# Reading the interface between a minibinder and conserved virulence factor B

The target is conserved virulence factor B from Bacteroidota, possibly a single domain of the full protein. Its site is mostly helical, with hydrophobic side chains lying among acidic and basic ones.

Target sequence: MTGYVKNIREDMGLDLSLQKIGIQHLVDTTDKVLDYLQKNEGVLALTDDSTPEEIKKKLNMSKKAFKKSIGILYKQRMIRIEKDGVYLV

Starting binder, a helical protein of 78 residues: DEEDEELDEEILHMIAYLLFIRVGRRAAREVKNPEARKELVKVFLELFREIEKKKNPNDFTEFIRKFYRAVRRVLRSQ

Predicted complex (target, then binder):
């Protein structure tokens, strides 16, 4: 995996500084969403209107992290967001 | 403002890159058929090399989606 860290450095400067800014946490929460979708028939029955308790129960993450993670996946065109939940594309 | 939180397209690309690595590692752990695992590793490495050839891989999302669909198909069949 050393080559991946070096490529980040070339694009973003020092690779160790990227680790300090909490990017790993956001990658972790985004991967949690993706993993849940993969293992749950491509469906996650959570929305922007879901309570923090519902989100914590299903995904063990904060509502803020959830909203950021689905935003990232949406921009990457990996999901669609519907009124009743989040779906793998 | 939202641009301050998403101001770096470079950060978004880096997150996508790290996510791609995470998906590949998870596939390696969870795909049990050795021949399917070998094939997924080949696909992962080919896609990774394509990403590294591009100085700024704007088509990154397509690579991640393609790989993820292949992993998903294999996991459903086991």

All structures and binding effects here are computed, not measured. Each trial mutates the parent sequence, meaning the best design so far, and mutations are carried forward only when the variant improves on it.

## Binder helix 4 and the loop at target Arg77

Trial 1 changes binder lysine 38 to alanine and threonine 61 to serine. Lys38 has no lasting target contact, while Thr61 rests against target Arg77. Carrying both mutations, the binder is predicted to bind better than the starting design, and it becomes the parent sequence. The binder shifts, and Ser61 hydrogen-bonds to the backbone of target Gln76, while Ala38 stays out of contact. The new bond may help, but neither mutation is tested alone.

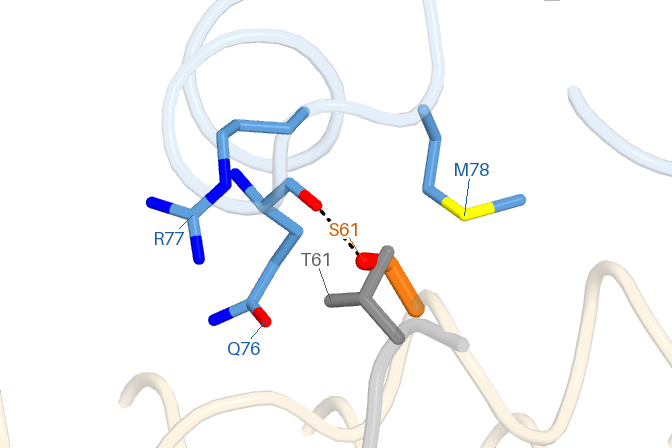
Threonine 61 to serine, with the old binder laid onto the new pose, the old side chain gray, the new one orange, and target Gln76, Arg77 and Met78 blue. Each close-up shows one of several predicted models, with close polar atoms joined by dashes; the text follows the consensus of the predictions, so the two can differ.

Trial 2 changes binder arginine 65 to tryptophan. Arg65 hydrogen-bonds to the backbone of target Arg77. Relative to the parent sequence, the mutation is expected to be highly detrimental to binding. Trp65 only grazes target Val89, and the binder moves, separating its Leu12 from target Ile72. The rigid ring probably cannot replace arginine's long polar reach.

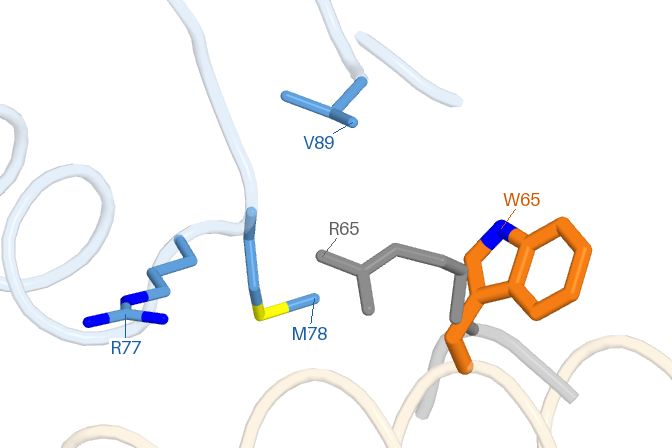
Arginine 65 to tryptophan, with target Arg77, Met78 and Val89.

## Binder helix 2 near target Leu14 and Leu18

Trial 3 changes binder leucine 18 to alanine and arginine 25 to lysine. Binder Leu18 lies against target Val27, and Arg25 has no regular partner. Predicted affinity improves over the parent sequence, so both mutations are kept. Ala18 lightly touches target Leu14, Leu18 and Val27, Lys25 forms a salt bridge with target Asp11, and binder Tyr17 meets target Leu14. The smaller side chain may let the helix settle differently, though the credit belongs to the pair.

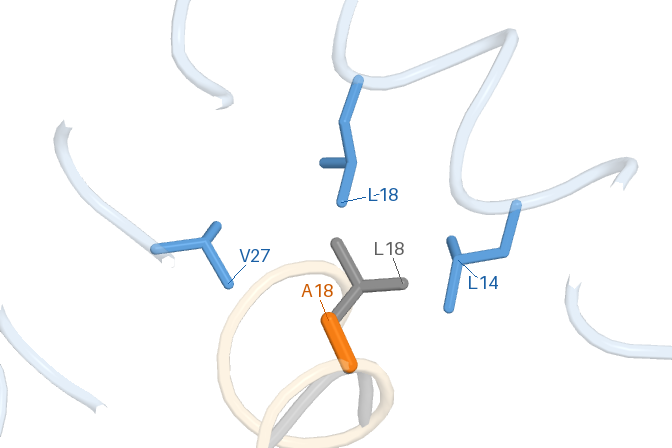
Leucine 18 to alanine, with target Leu14, Leu18 and Val27, and the old binder laid onto the new pose.

Trial 4 changes binder methionine 14 to isoleucine and asparagine 58 to aspartate. Met14 contacts target Leu18 and Ile21, while Asn58, in a loop, brushes target Arg77. In this variant, modelled recognition of the target is about equal to that of the parent sequence, which stays in place. Ile14 skims the same hydrophobic patch, and Asp58 has no stable contact. Neither original contact seems essential.

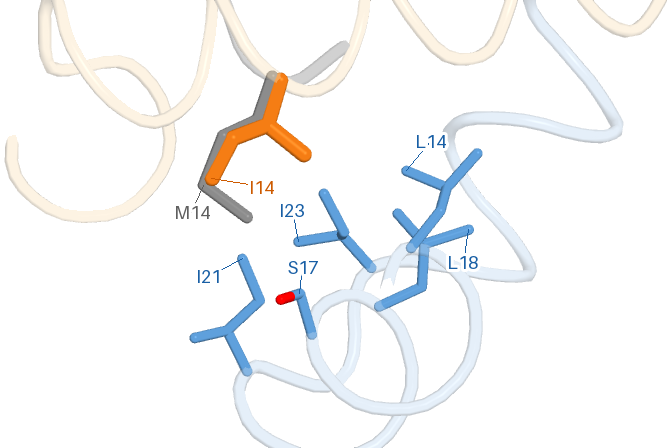
Methionine 14 to isoleucine, with target Leu14, Leu18, Ile21 and Ile23.

## The charged borders of the site

Trial 5 changes binder aspartate 59 to leucine. This loop residue lightly touches target Gln76 and Arg77. Carrying leucine, the binder is predicted to bind much like the parent sequence, and the mutation is not kept. Leu59 finds no partner, so its hydrophobic surface probably goes unused.

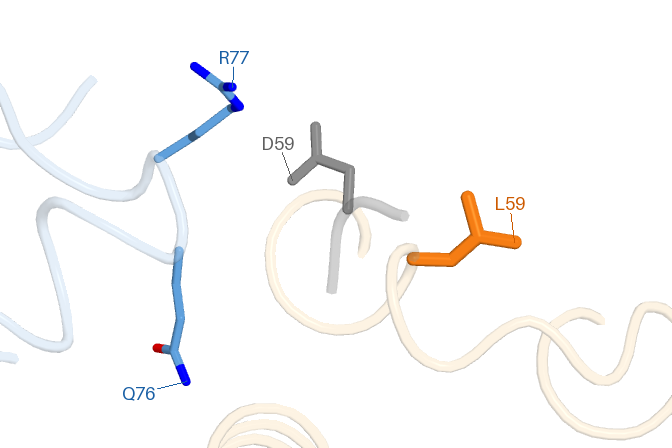
Aspartate 59 to leucine, with target Gln76 and Arg77.

Trial 6 changes binder arginine 26 to lysine and leucine 45 to isoleucine. Arg26, on helix 2, forms salt bridges with target Asp31 and Asp35, while Leu45, on helix 3, grazes target Asn7. Together the mutations are expected to harm binding severely relative to the parent sequence. Lys26 keeps the bridges but loses the close fit against Asp35, and Ile45 has no lasting contact. Arginine's broad, flat end may supply something beyond charge, although the branched isoleucine could also disturb its helix.

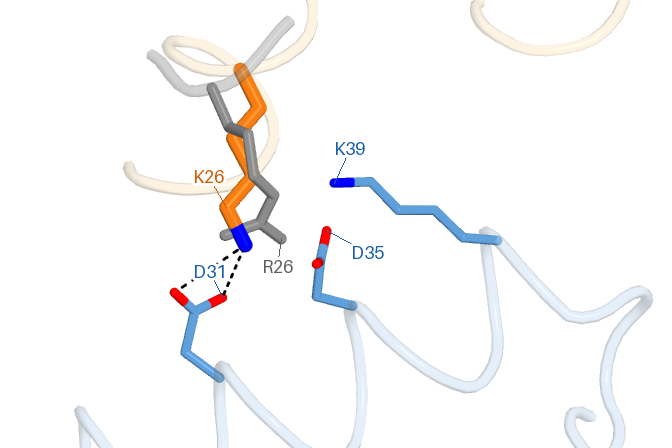
Arginine 26 to lysine, with target Asp31, Asp35 and Lys39.

Trial 7 changes binder leucine 7 to glutamate and glutamate 30 to leucine. Leu7, in a loop, has no consistent contact, while Glu30 forms a salt bridge with target Lys39 despite lying near target Asp35. Computed affinity falls far below that of the parent sequence. In a shifted pose, Glu7 pairs with target Lys75, but Leu30 has no partner. Losing the bridge to Lys39 is a plausible cause.

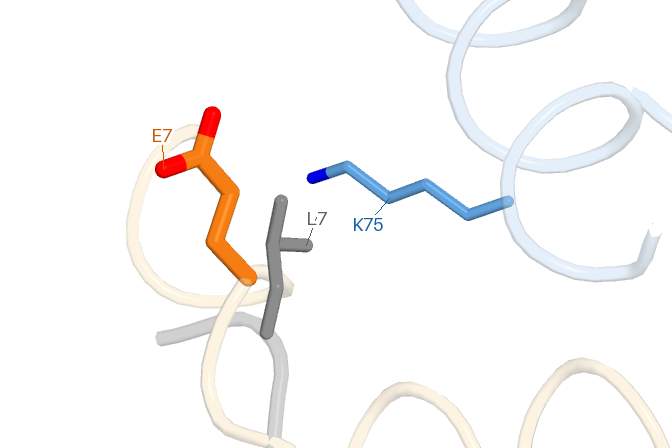
Leucine 7 to glutamate, with target Lys75.

## The flanks of the interface

Trial 8 changes binder tyrosine 17 to phenylalanine, removing a hydroxyl from the helix 2 ring that lies against target Leu14. Predicted recognition of the target is poorer than in the parent sequence. Phe17 loses that contact, the binder shifts, and its Lys25 parts from target Asp11. The hydroxyl may help position the ring, but no hydrogen bond to the target explains the effect.

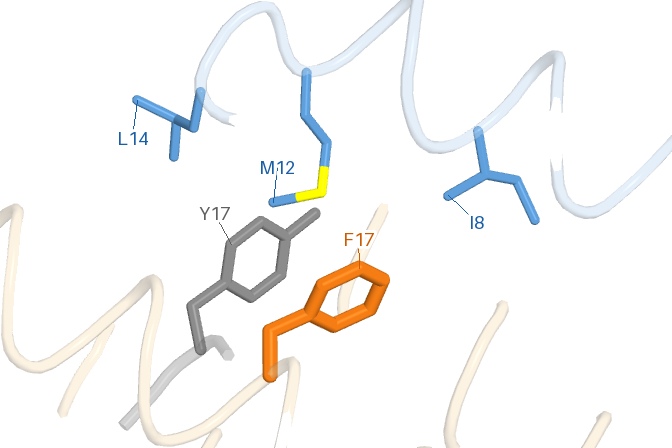
Tyrosine 17 to phenylalanine, with target Ile8, Met12 and Leu14.

Trial 9 changes binder asparagine 58, which just reaches target Arg77, to histidine. With this mutation, the binder is expected to bind about as well as the parent sequence, which is retained. His58 makes no stable contact. As in trial 4, this position appears to contribute little.

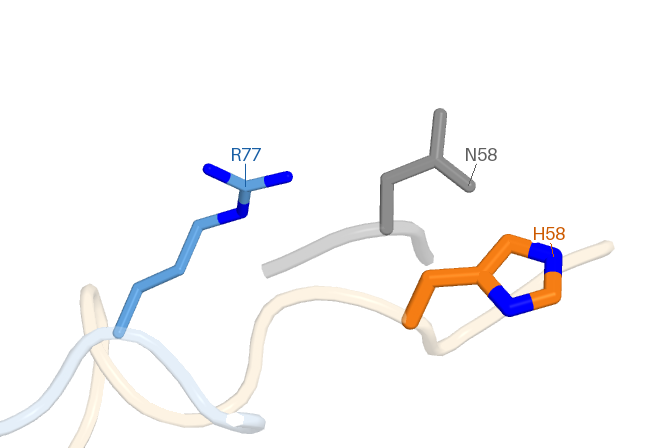
Asparagine 58 to histidine, with target Arg77.

## Along the contact face of binder helix 2

Trial 10 changes binder alanine 16 to valine. Ala16 sits in light contact with target Gln76 and Met78. Relative to the parent sequence, valine is predicted to be detrimental to binding. Val16 presses against Gln76, but the binder shifts and its Leu12 loses a backbone hydrogen bond to that same residue. The added bulk probably acts as a wedge.

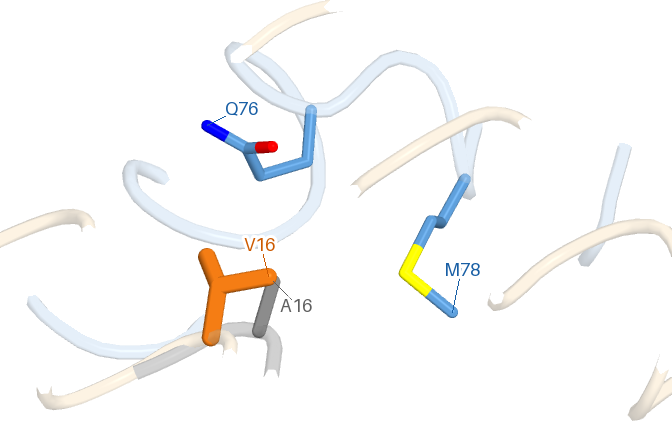
Alanine 16 to valine, with target Gln76 and Met78.

Trial 11 changes binder glutamate 30, the salt-bridge partner of target Lys39, to tyrosine. Modelled affinity is greatly diminished versus the parent sequence. Tyr30 lies against Lys39 but offers no negative charge. Because this mutation stands alone, it supports the inference from trial 7 that the charge pair matters.

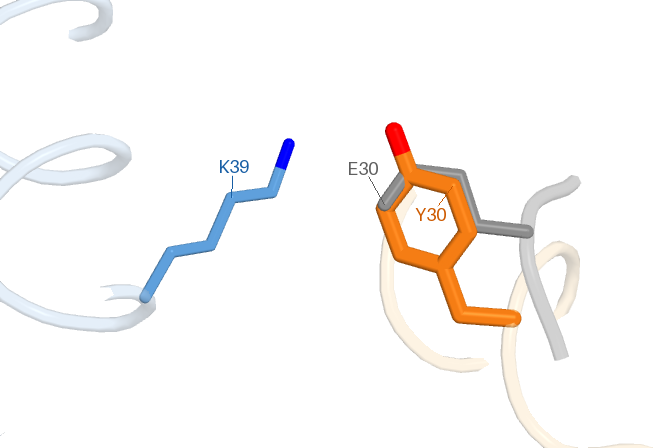
Glutamate 30 to tyrosine, with target Lys39.

Trial 12 changes binder leucine 19 to histidine. Leu19 nestles against target Thr30 and Asp31. In this variant, computed recognition of the target is far poorer than in the parent sequence. His19 contacts target Asp31 and Leu34, while binder Ile64 loses its hold on Leu34. A flat, polar ring probably fits this space less well than an aliphatic side chain.

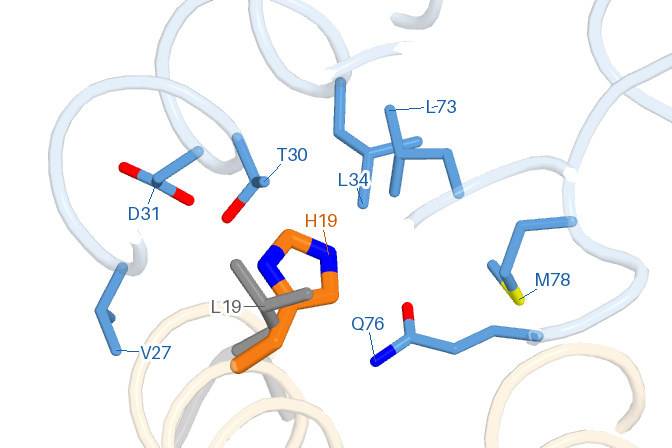
Leucine 19 to histidine, with target residues including Val27, Thr30, Asp31 and Leu34.

Trial 13 changes binder isoleucine 15 to leucine and leucine 45 to proline. Ile15 sits among target Ile23, Val27 and Ile72, and Leu45 brushes target Asn7. Carrying both mutations, the binder is predicted to bind far worse than the parent sequence. The new residues keep the same neighbors, yet the pose changes. Proline lacks the backbone amide hydrogen that a helix needs and may distort helix 3, but leucine's different shape could also contribute.

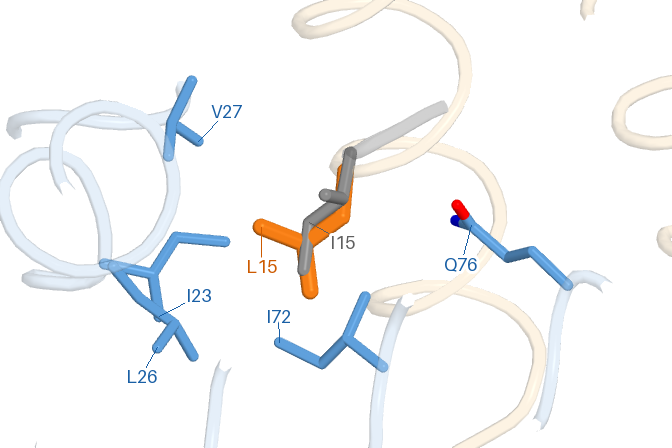
Isoleucine 15 to leucine, with target Ile23, Leu26, Val27, Ile72 and Gln76.

Trial 14 changes binder leucine 7 to glutamate and arginine 22 to asparagine. Leu7 has no regular partner, whereas Arg22 stretches across target Val27, Asp28 and Asp31, forming a salt bridge with Asp28. The pair is expected to be strongly detrimental relative to the parent sequence. The binder shifts, Glu7 finds no partner this time, and Asn22 retains only Asp31. The short, neutral asparagine probably lacks the necessary reach and charge, though Glu7 may share the blame.

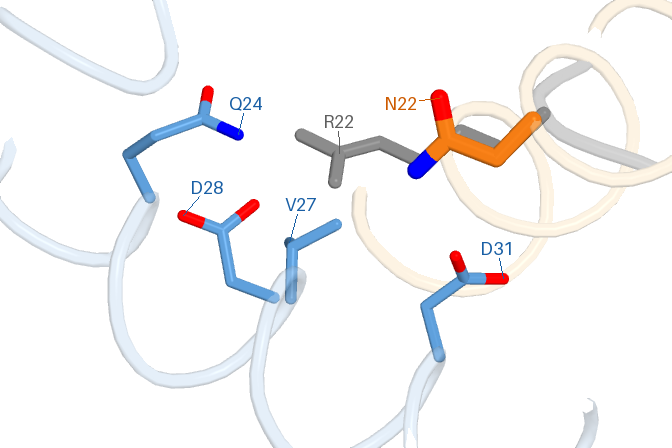
Arginine 22 to asparagine, with target Gln24, Val27, Asp28 and Asp31.

## The outer reach of binder helix 4

Trial 15 changes binder serine 77, which has no lasting target contact, to alanine. Predicted affinity improves over the parent sequence, and the mutation is carried forward. Ala77 also stays clear of the target, while binder Lys25 leaves target Asp11 for a position near the like-charged target Arg9. These contacts do not explain the gain, although alanine's preference for helices might.

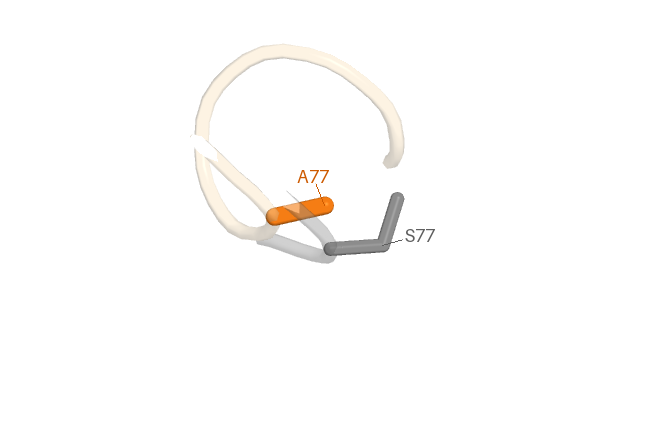
Serine 77 to alanine, with the old binder laid onto the new pose and no target residue close enough to draw.

## Binder helix 2, from its middle to its charged end

Trial 16 changes binder methionine 14 to leucine and leucine 19 to asparagine. Met14 now has no stable contact, while Leu19 fits against target Thr30, Asp31 and Leu34. Modelled recognition of the target is much poorer than in the parent sequence. Binder Leu14 grazes target Leu18 and Ile21, and Asn19 hydrogen-bonds to Thr30 while still touching Leu34. That bond probably does not repay the cost of removing an amide from water.

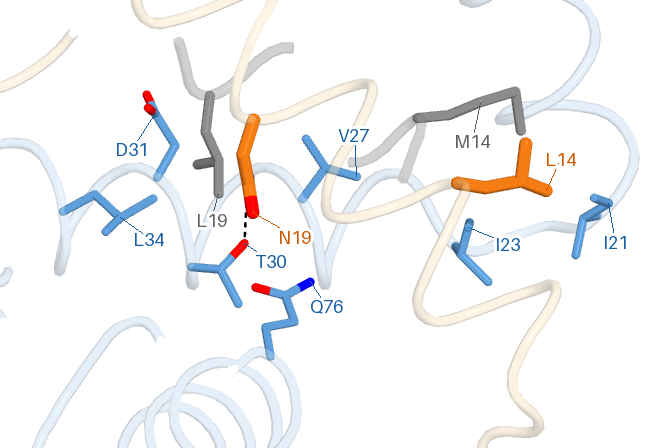
Leucine 19 to asparagine and methionine 14 to leucine, with target residues including Ile21, Thr30, Asp31 and Leu34.

Trial 17 changes binder aspartate 8 to glutamate, together with leucine 19 to asparagine. Asp8, in a loop, has no regular partner, and Leu19 has the contacts just described. With these mutations, the binder is predicted to bind far worse than the parent sequence. Glu8 gains a salt bridge with target Lys75, and Asn19 again bonds to target Thr30. Every variant with a polar residue at position 19 also separates binder Ile64 from target Leu34, suggesting that Leu19 supports a shared hydrophobic cluster.

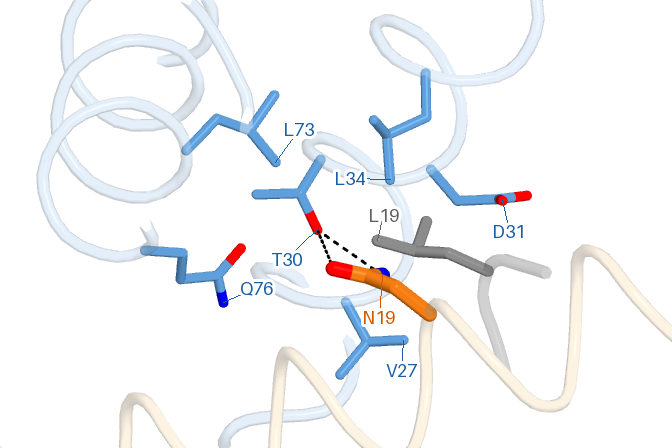
Leucine 19 to asparagine, with target residues including Val27, Thr30, Asp31 and Leu34.

Trial 18 changes binder lysine 25 to leucine and glutamate 30 to lysine. Lys25 lies against target Arg9, and Glu30 pairs with target Lys39. Relative to the parent sequence, the combination is expected to weaken binding greatly. Leu25 meets target Ile8, but Lys30 has no lasting contact. The lost bridge to Lys39 is the likeliest cause, consistent with the leucine and tyrosine variants at position 30.

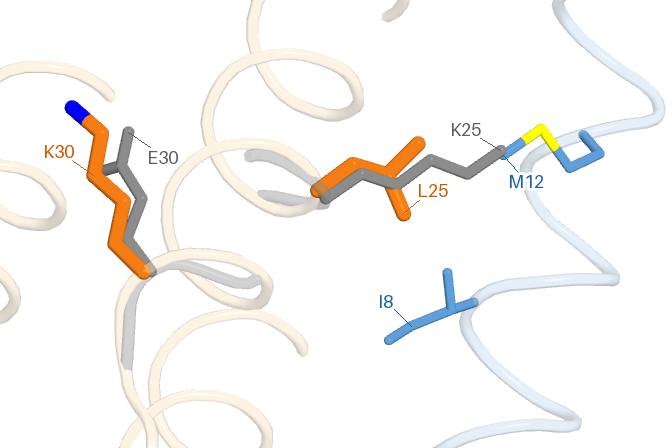
Lysine 25 to leucine and glutamate 30 to lysine, with target Ile8 and Met12, and the old binder laid onto the new pose.

## The whole interface

The best design comes from trial 15. It combines leucine 18 to alanine, arginine 25 to lysine, lysine 38 to alanine, threonine 61 to serine and serine 77 to alanine. Its interface is modelled with confidence, and it is predicted to bind far better than the starting design.

Final binder: DEEDEELDEEILHMIAYALFIRVGKRAAREVKNPEARAELVKVFLELFREIEKKKNPNDFSEFIRKFYRAVRRVLRAQ

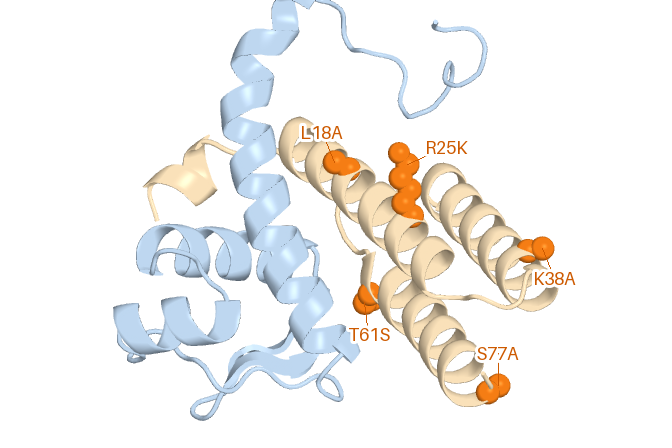
The final complex, with the target pale blue, the binder pale orange, and side chains that differ from the start as orange spheres.

The predictions favor a binder whose helix 2 runs from hydrophobic to charged. Binder Leu12, Ile15 and Leu19 cover the target surface around Ile72, Val27 and Leu34, supported by binder Ile64 on helix 4. Binder Arg22 and Arg26 then meet target Asp28, Asp31 and Asp35, and binder Glu30 pairs with target Lys39. The evidence is clearest for an aliphatic residue at 19 and an acid at 30, since positions 15, 22 and 26 change only alongside others, and 12 and 64 are untested.

Elsewhere on the binder, the predictions favor a small residue at 16, tyrosine at 17, arginine at 65 and alanine at 77. Alanine at 18 and serine at 61 belong to favorable pairs, while loop positions 58 and 59 tolerate the replacements tried. The changes to avoid are polarity at 19, extra bulk at 16, tryptophan at 65 and loss of the negative charge at 30, and probably also shortening the arginines at 22 and 26 or placing proline in helix 3.